# Shaping a nanobody against a YdhG-like protein

The target, a YdhG-like domain-containing protein from Bacteroidota: MGNVEDFISQLENDQKEIMLYFHELLAHQLELEDRIRFKIPFYYHKSWVCYLNPIKKNAVELAFLFGQELSNQQGLLEANGRKQVAGIRFSKVEEIPVDLVYEVIQEALMLDEMKYNKRKSKSP

The starting binder, a 121-residue nanobody: EVQLVESGGGLVQPGGSLTLSCAASGSSFSDLDFAWYRQAPGKKRELVAGIFKNGVAIYMDSVKGRFTISRDNAKNSVYLQMNSLRAEDTAVYYCTAELFIRGGPRDPEYWGQGTLVTVSS

The target site has a charged stretch (Glu33, Arg35, Arg37) beside a largely aromatic surface (Phe38, Phe42, Tyr44, Trp48, Tyr51, Leu65, Phe66). The binder's CDR3 loop runs along the charged stretch, while CDR2 covers much of the aromatic surface. Numbering is sequential along each chain and follows no antibody scheme. All structures and outcomes here are computed rather than measured.

Each trial alters the working design, meaning the best binder so far.

## Trial 1

Problem: What is the predicted verdict on F34R+A35M+I51K+F52Y?

Solution: Strongly detrimental. Beforehand, all four binder positions lie at or near target Phe38, and binder Phe52 also meets target Phe42, Trp48 and Leu65. The variant cannot be placed reliably. Added charge and bulk may suit this hydrophobic area poorly, but no single substitution can be blamed.

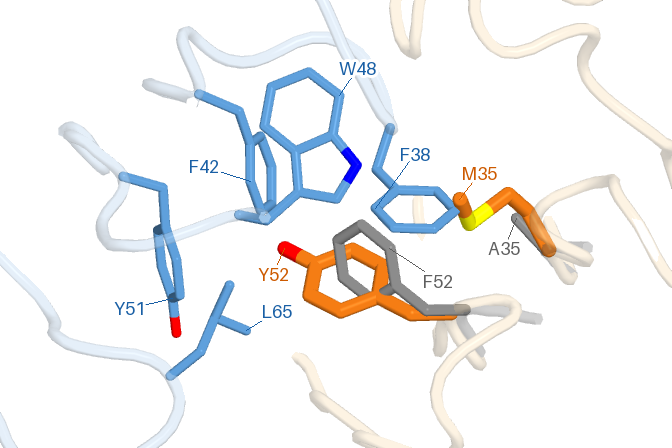
F52Y and A35M overlaid on the earlier pose near target Phe38, Phe42 and Trp48, with old side chains gray, new ones orange and target residues blue. Here and below, any dashes link polar atoms that lie close in one sampled model; the text follows the consensus of the predictions, so the two can differ.

## Trial 2

Problem: The claim is that E98Y makes a better predicted binder than the working design. Agree or disagree?

Solution: Disagree; it is predicted to bind far worse. Binder Glu98 in CDR3 forms a salt bridge with target Arg37. Tyrosine is larger and uncharged, which may be why no dependable binding mode remains.

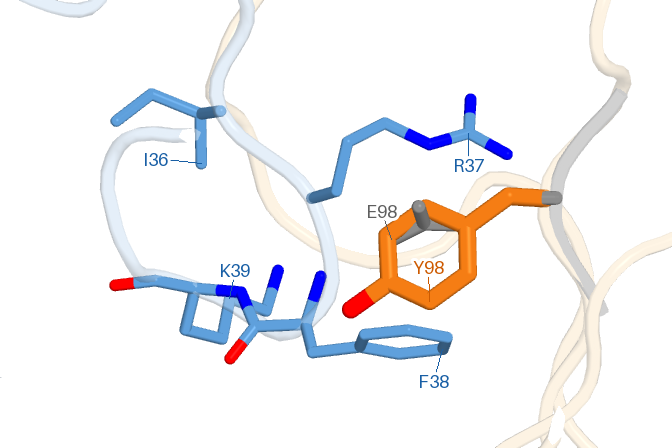
E98Y overlaid on the earlier pose near target Arg37 and Phe38.

## Trial 3

Problem: Could F52V+V56I+P105E+R106Y give the binder a tighter hold?

Solution: Yes, a much tighter predicted hold, and this becomes the working design. In CDR2, Val52 keeps the old ring's contacts with target Phe38, Phe42 and Trp48 but gives up Leu65, while binder Ile56 adds target Gln84. The new CDR3 residues, Glu105 and Tyr106, make no lasting contact.

Binder Asp33 now nestles against target Arg37 and Trp48, hydrogen bonding to the latter. The smaller Val52 may let the surfaces settle closer, though its effect is not isolated.

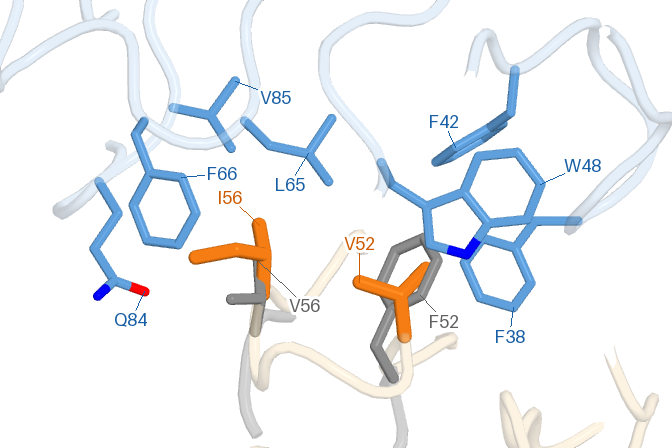
F52V and V56I with target Phe38, Phe42, Trp48, Leu65 and Gln84.

## Trial 4

Problem: True or false: D33R would boost the binder's predicted affinity.

Solution: False; predicted affinity falls sharply. Binder Asp33 in CDR1 pairs with target Arg37 and hydrogen bonds to target Trp48. An arginine here would probably repel Arg37. The binder docks differently, with its Arg33 meeting target Glu103 and Gln106.

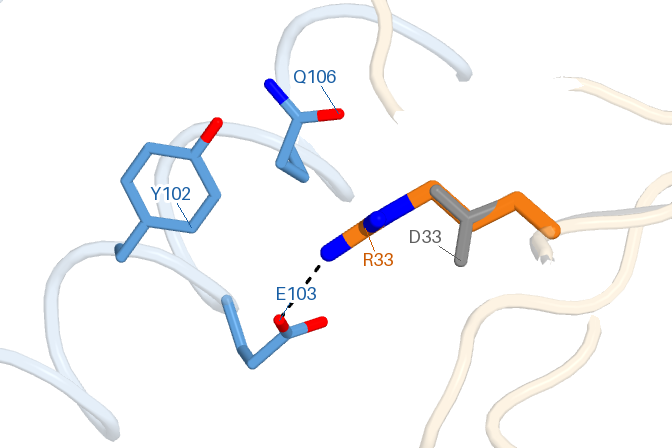
D33R near target Glu103 and Gln106, with the old binder overlaid on the variant's pose.

## Trial 5

Problem: What is the predicted verdict on I56V?

Solution: Beneficial, so the working design regains its original valine. Binder Val56 still rests on target Leu65 and Phe66 but no longer reaches Gln84. Binder Tyr37 also loses target Lys39, and binder Gly104 loses its backbone hydrogen bond to target Arg35. These losses do not explain the improvement, but the result suggests that the gain in trial 3 comes from among the other substitutions.

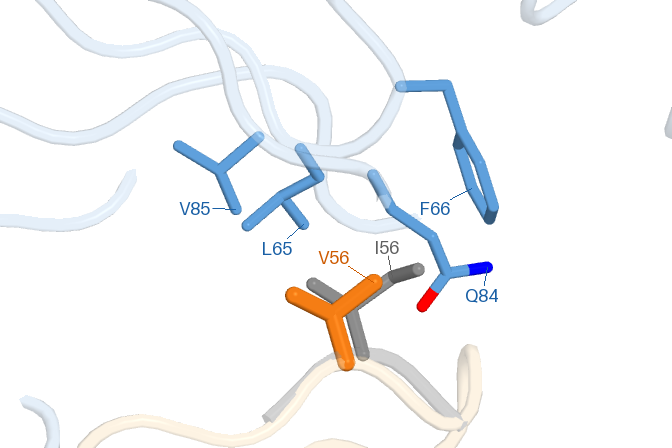
I56V with target Leu65, Phe66 and Gln84.

## Trial 6

Problem: The claim is that I51A makes a better predicted binder. Agree or disagree?

Solution: Disagree; modelled binding is far worse. Binder Ile51 in CDR2 only grazes target Phe38, yet the alanine variant has no convincing placement. So slight a contact hardly explains this. Isoleucine may instead support the loop from within the nanobody.

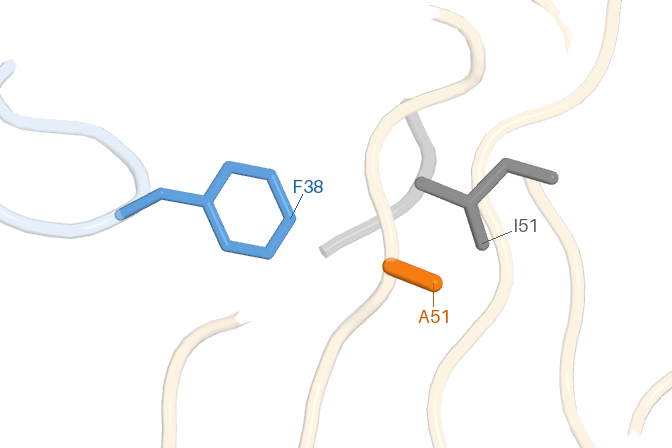
I51A beside target Phe38.

## Trial 7

Problem: Could D107N tighten the binder's hold?

Solution: No, the predicted hold is much looser. Binder Asp107 in CDR3 forms salt bridges with target Arg35 and Arg37, whereas asparagine merely brushes them. Some CDR1 and CDR2 contacts also disappear. Since the two side chains are similar in size, the negative charge is probably what matters.

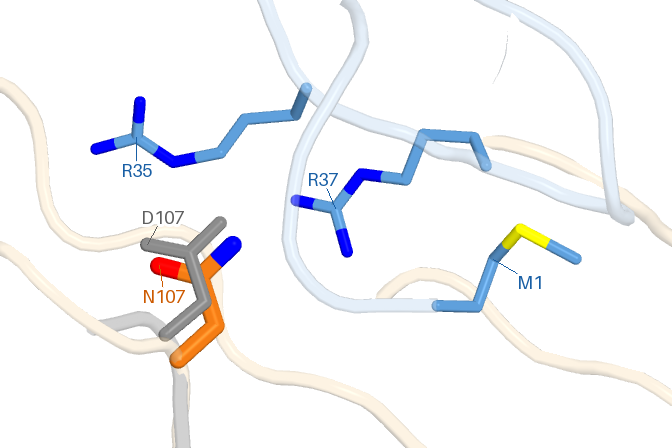
D107N with target Arg35 and Arg37.

## Trial 8

Problem: True or false: I58W+I101V+R102K+Y106L would raise predicted affinity.

Solution: False; expected affinity drops steeply. In the working design, Ile58 fits against target Phe38, Phe42 and Tyr51. Binder Ile101 makes a backbone hydrogen bond to target Arg35, binder Arg102 pairs with target Glu33, and binder Tyr106 has no stable partner. The variant yields no trustworthy complex. Crowding by tryptophan is plausible, but the substitutions cannot be separated.

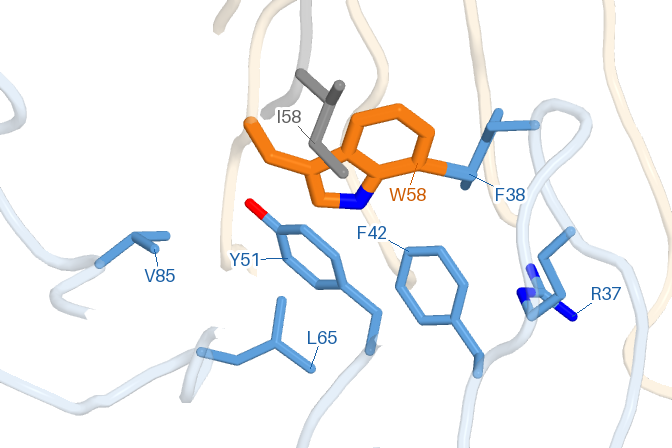
I58W with target Phe38, Phe42 and Tyr51.

## Trial 9

Problem: What is the predicted verdict on F100E?

Solution: Highly detrimental. The ring of binder Phe100 in CDR3 lies against target Glu33, Arg35, Tyr44 and Trp48, linking both parts of the site. With glutamate, the binder has no clear position, probably because that broad nonpolar contact is gone.

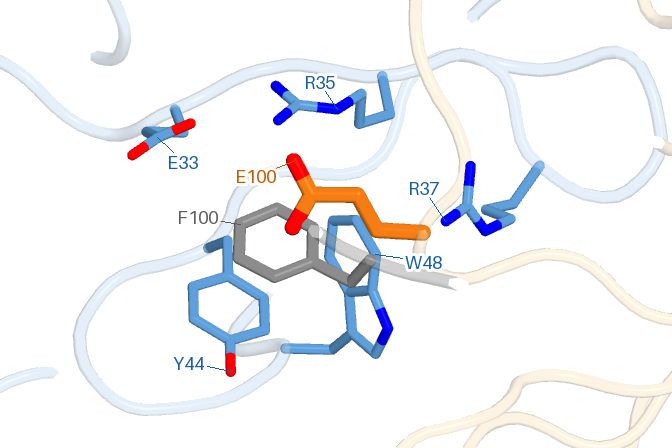
F100E overlaid on the earlier pose near target Glu33, Arg35, Tyr44 and Trp48.

## Trial 10

Problem: The claim is that A35W+V52W+I58V+G103Y improves predicted binding. Agree or disagree?

Solution: Disagree; it is expected to bind far worse. Binder Ala35, Val52 and Ile58 gather around target Phe38, and binder Gly103 makes a backbone hydrogen bond to target Glu33. No reliable arrangement emerges for the variant. The tryptophans may overfill the space, or losing glycine may strain CDR3.

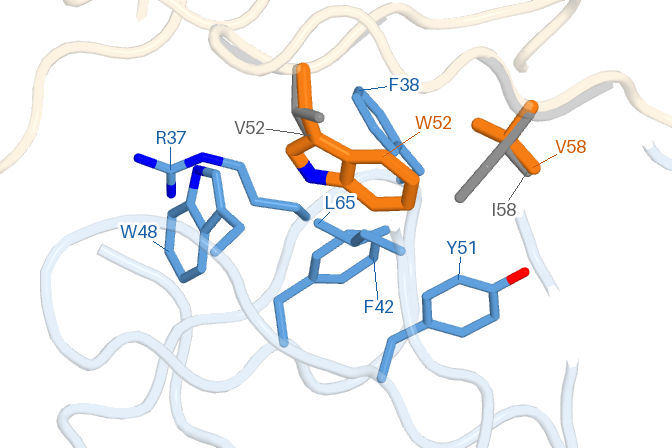
V52W and I58V overlaid on the earlier pose near target Phe38, Phe42 and Trp48.

## Trial 11

Problem: Could N54S give the binder a firmer hold?

Solution: No, the predicted hold stays similar, and the working design keeps Asn54. This CDR2 residue hydrogen bonds to target Ser47 and the Trp48 backbone, while serine retains only the contact with target Phe66. Either those bonds add little, or gains elsewhere, such as binder Val52 reaching target Leu65, offset their loss.

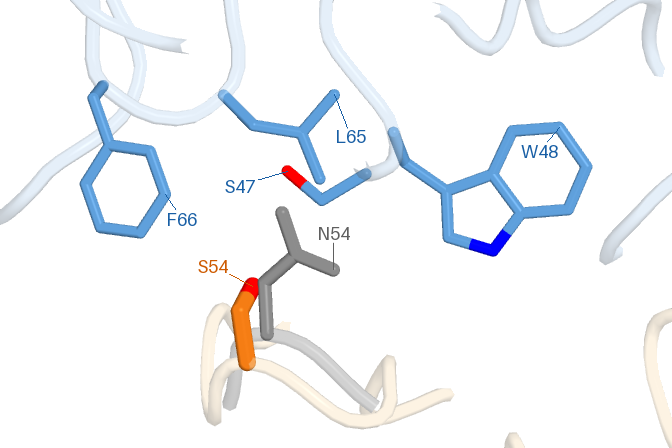
N54S with target Ser47, Trp48 and Phe66.

## Trial 12

Problem: True or false: V52Y would increase predicted affinity.

Solution: False; computed affinity is far lower. Binder Val52 sits against target Phe38, Phe42 and Trp48, and tyrosine leaves the docking uncertain. The starting phenylalanine does fit here, so a ring is possible. Bulk combined with a polar hydroxyl may be too much.

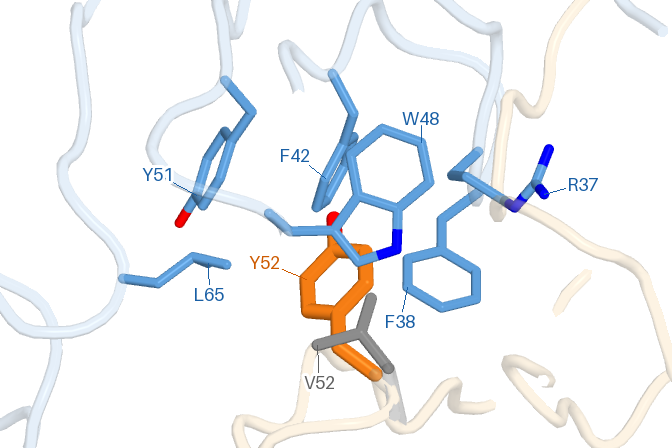
V52Y overlaid on the earlier pose near target Phe38, Phe42 and Trp48.

## Trial 13

Problem: What is the predicted verdict on E98D?

Solution: Severely detrimental. Binder Asp98 still touches target Arg37 but loses the salt bridge, and binder Phe100 slips off target Glu33 and Arg35. New backbone hydrogen bonds elsewhere do not make up for this. Together with E98Y, the result suggests that both charge and reach matter.

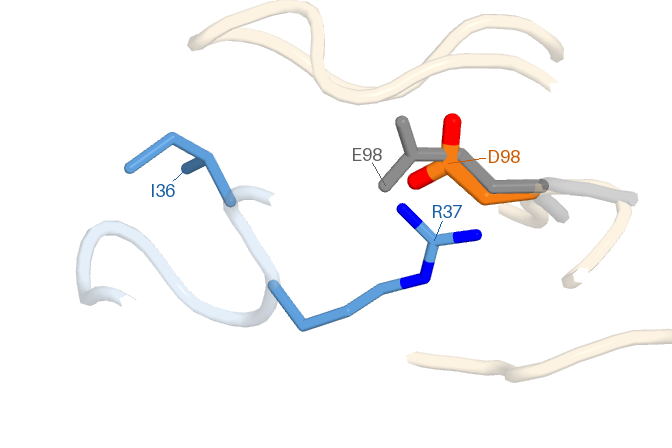
E98D with target Ile36 and Arg37.

## Trial 14

Problem: The claim is that G55A+I58L+R102S+D107Y makes a better predicted binder. Agree or disagree?

Solution: Disagree; predicted binding is much weaker. Binder Ala55 and Leu58 keep their predecessors' partners. Binder Ser102, however, trades a salt bridge with target Glu33 for a hydrogen bond, and binder Tyr107 loses target Arg35 and Arg37. Lost charge pairing is a likely cause, consistent with D107N, though it is not isolated here.

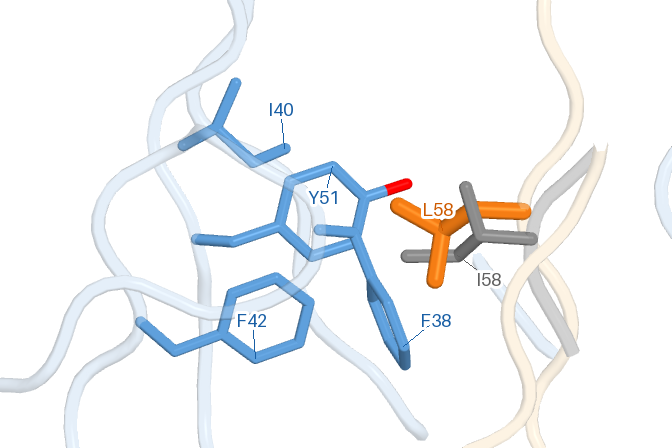
I58L with target Phe38, Phe42 and Tyr51.

## Trial 15

Problem: Could Y106W strengthen the binder's hold?

Solution: No, the modelled hold is about the same, and binder Tyr106 stays. Neither ring engages the target consistently, which probably explains the tolerance. Binder Gly104 regains its backbone hydrogen bond to target Arg35 without evident benefit.

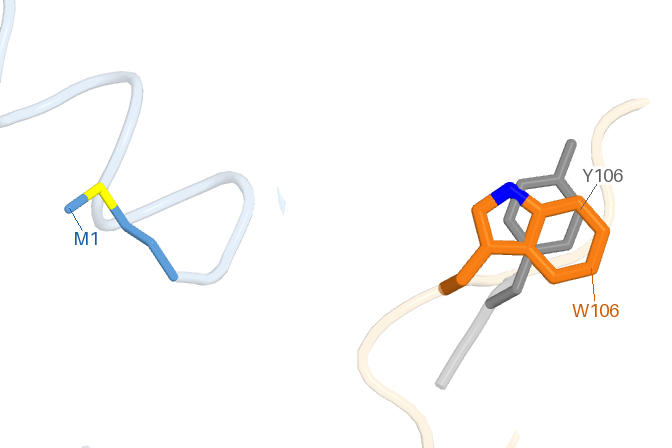
Y106W with target Met1.

## Trial 16

Problem: True or false: F100S would boost predicted affinity.

Solution: False; predicted affinity goes down greatly. Serine is too small to replace binder Phe100 against target Glu33, Arg35, Tyr44 and Trp48, and the variant cannot be positioned with confidence. Since neutral serine fares poorly just as glutamate does, the missing ring is the likely common cause.

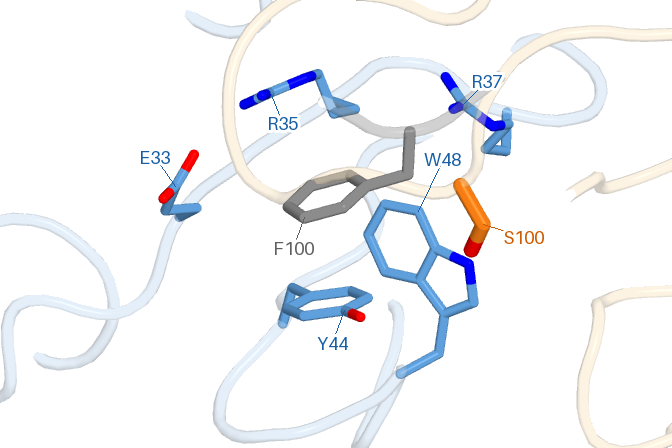
F100S overlaid on the earlier pose near target Glu33, Arg35, Tyr44 and Trp48.

## What does this target want from a binder?

The best design, from trial 5, carries F52V+P105E+R106Y and is predicted to bind far better than the start.

Its sequence: EVQLVESGGGLVQPGGSLTLSCAASGSSFSDLDFAWYRQAPGKKRELVAGIVKNGVAIYMDSVKGRFTISRDNAKNSVYLQMNSLRAEDTAVYYCTAELFIRGGEYDPEYWGQGTLVTVSS

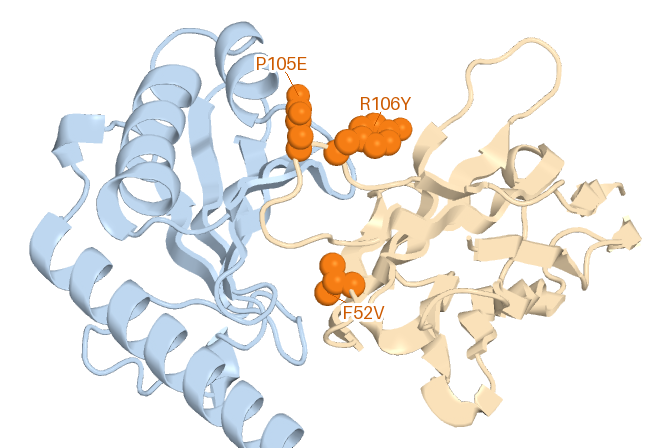
The final complex, with the target pale blue, the binder pale orange and the side chains of F52V+P105E+R106Y as orange spheres.

The predictions favor acidic binder residues facing the target's arginines: Asp33, Asp107 and the full reach of Glu98. They also favor keeping binder Phe100 against target Tyr44 and Trp48. Binder Arg102 and the backbone at positions 101 and 103 add links to target Glu33 and Arg35, though none is tested alone.

On the hydrophobic surface, the favored binder has compact nonpolar side chains, namely Ala35, Val52, Val56 and Ile58, with Ile51 retained nearby. Binder positions 54 and 106 each tolerate a conservative substitution. The changes to avoid are neutralizing or reversing the interface acids, shortening Glu98 or Ile51, making position 100 polar, and placing tyrosine at 52 or, probably, other bulky groups around target Phe38.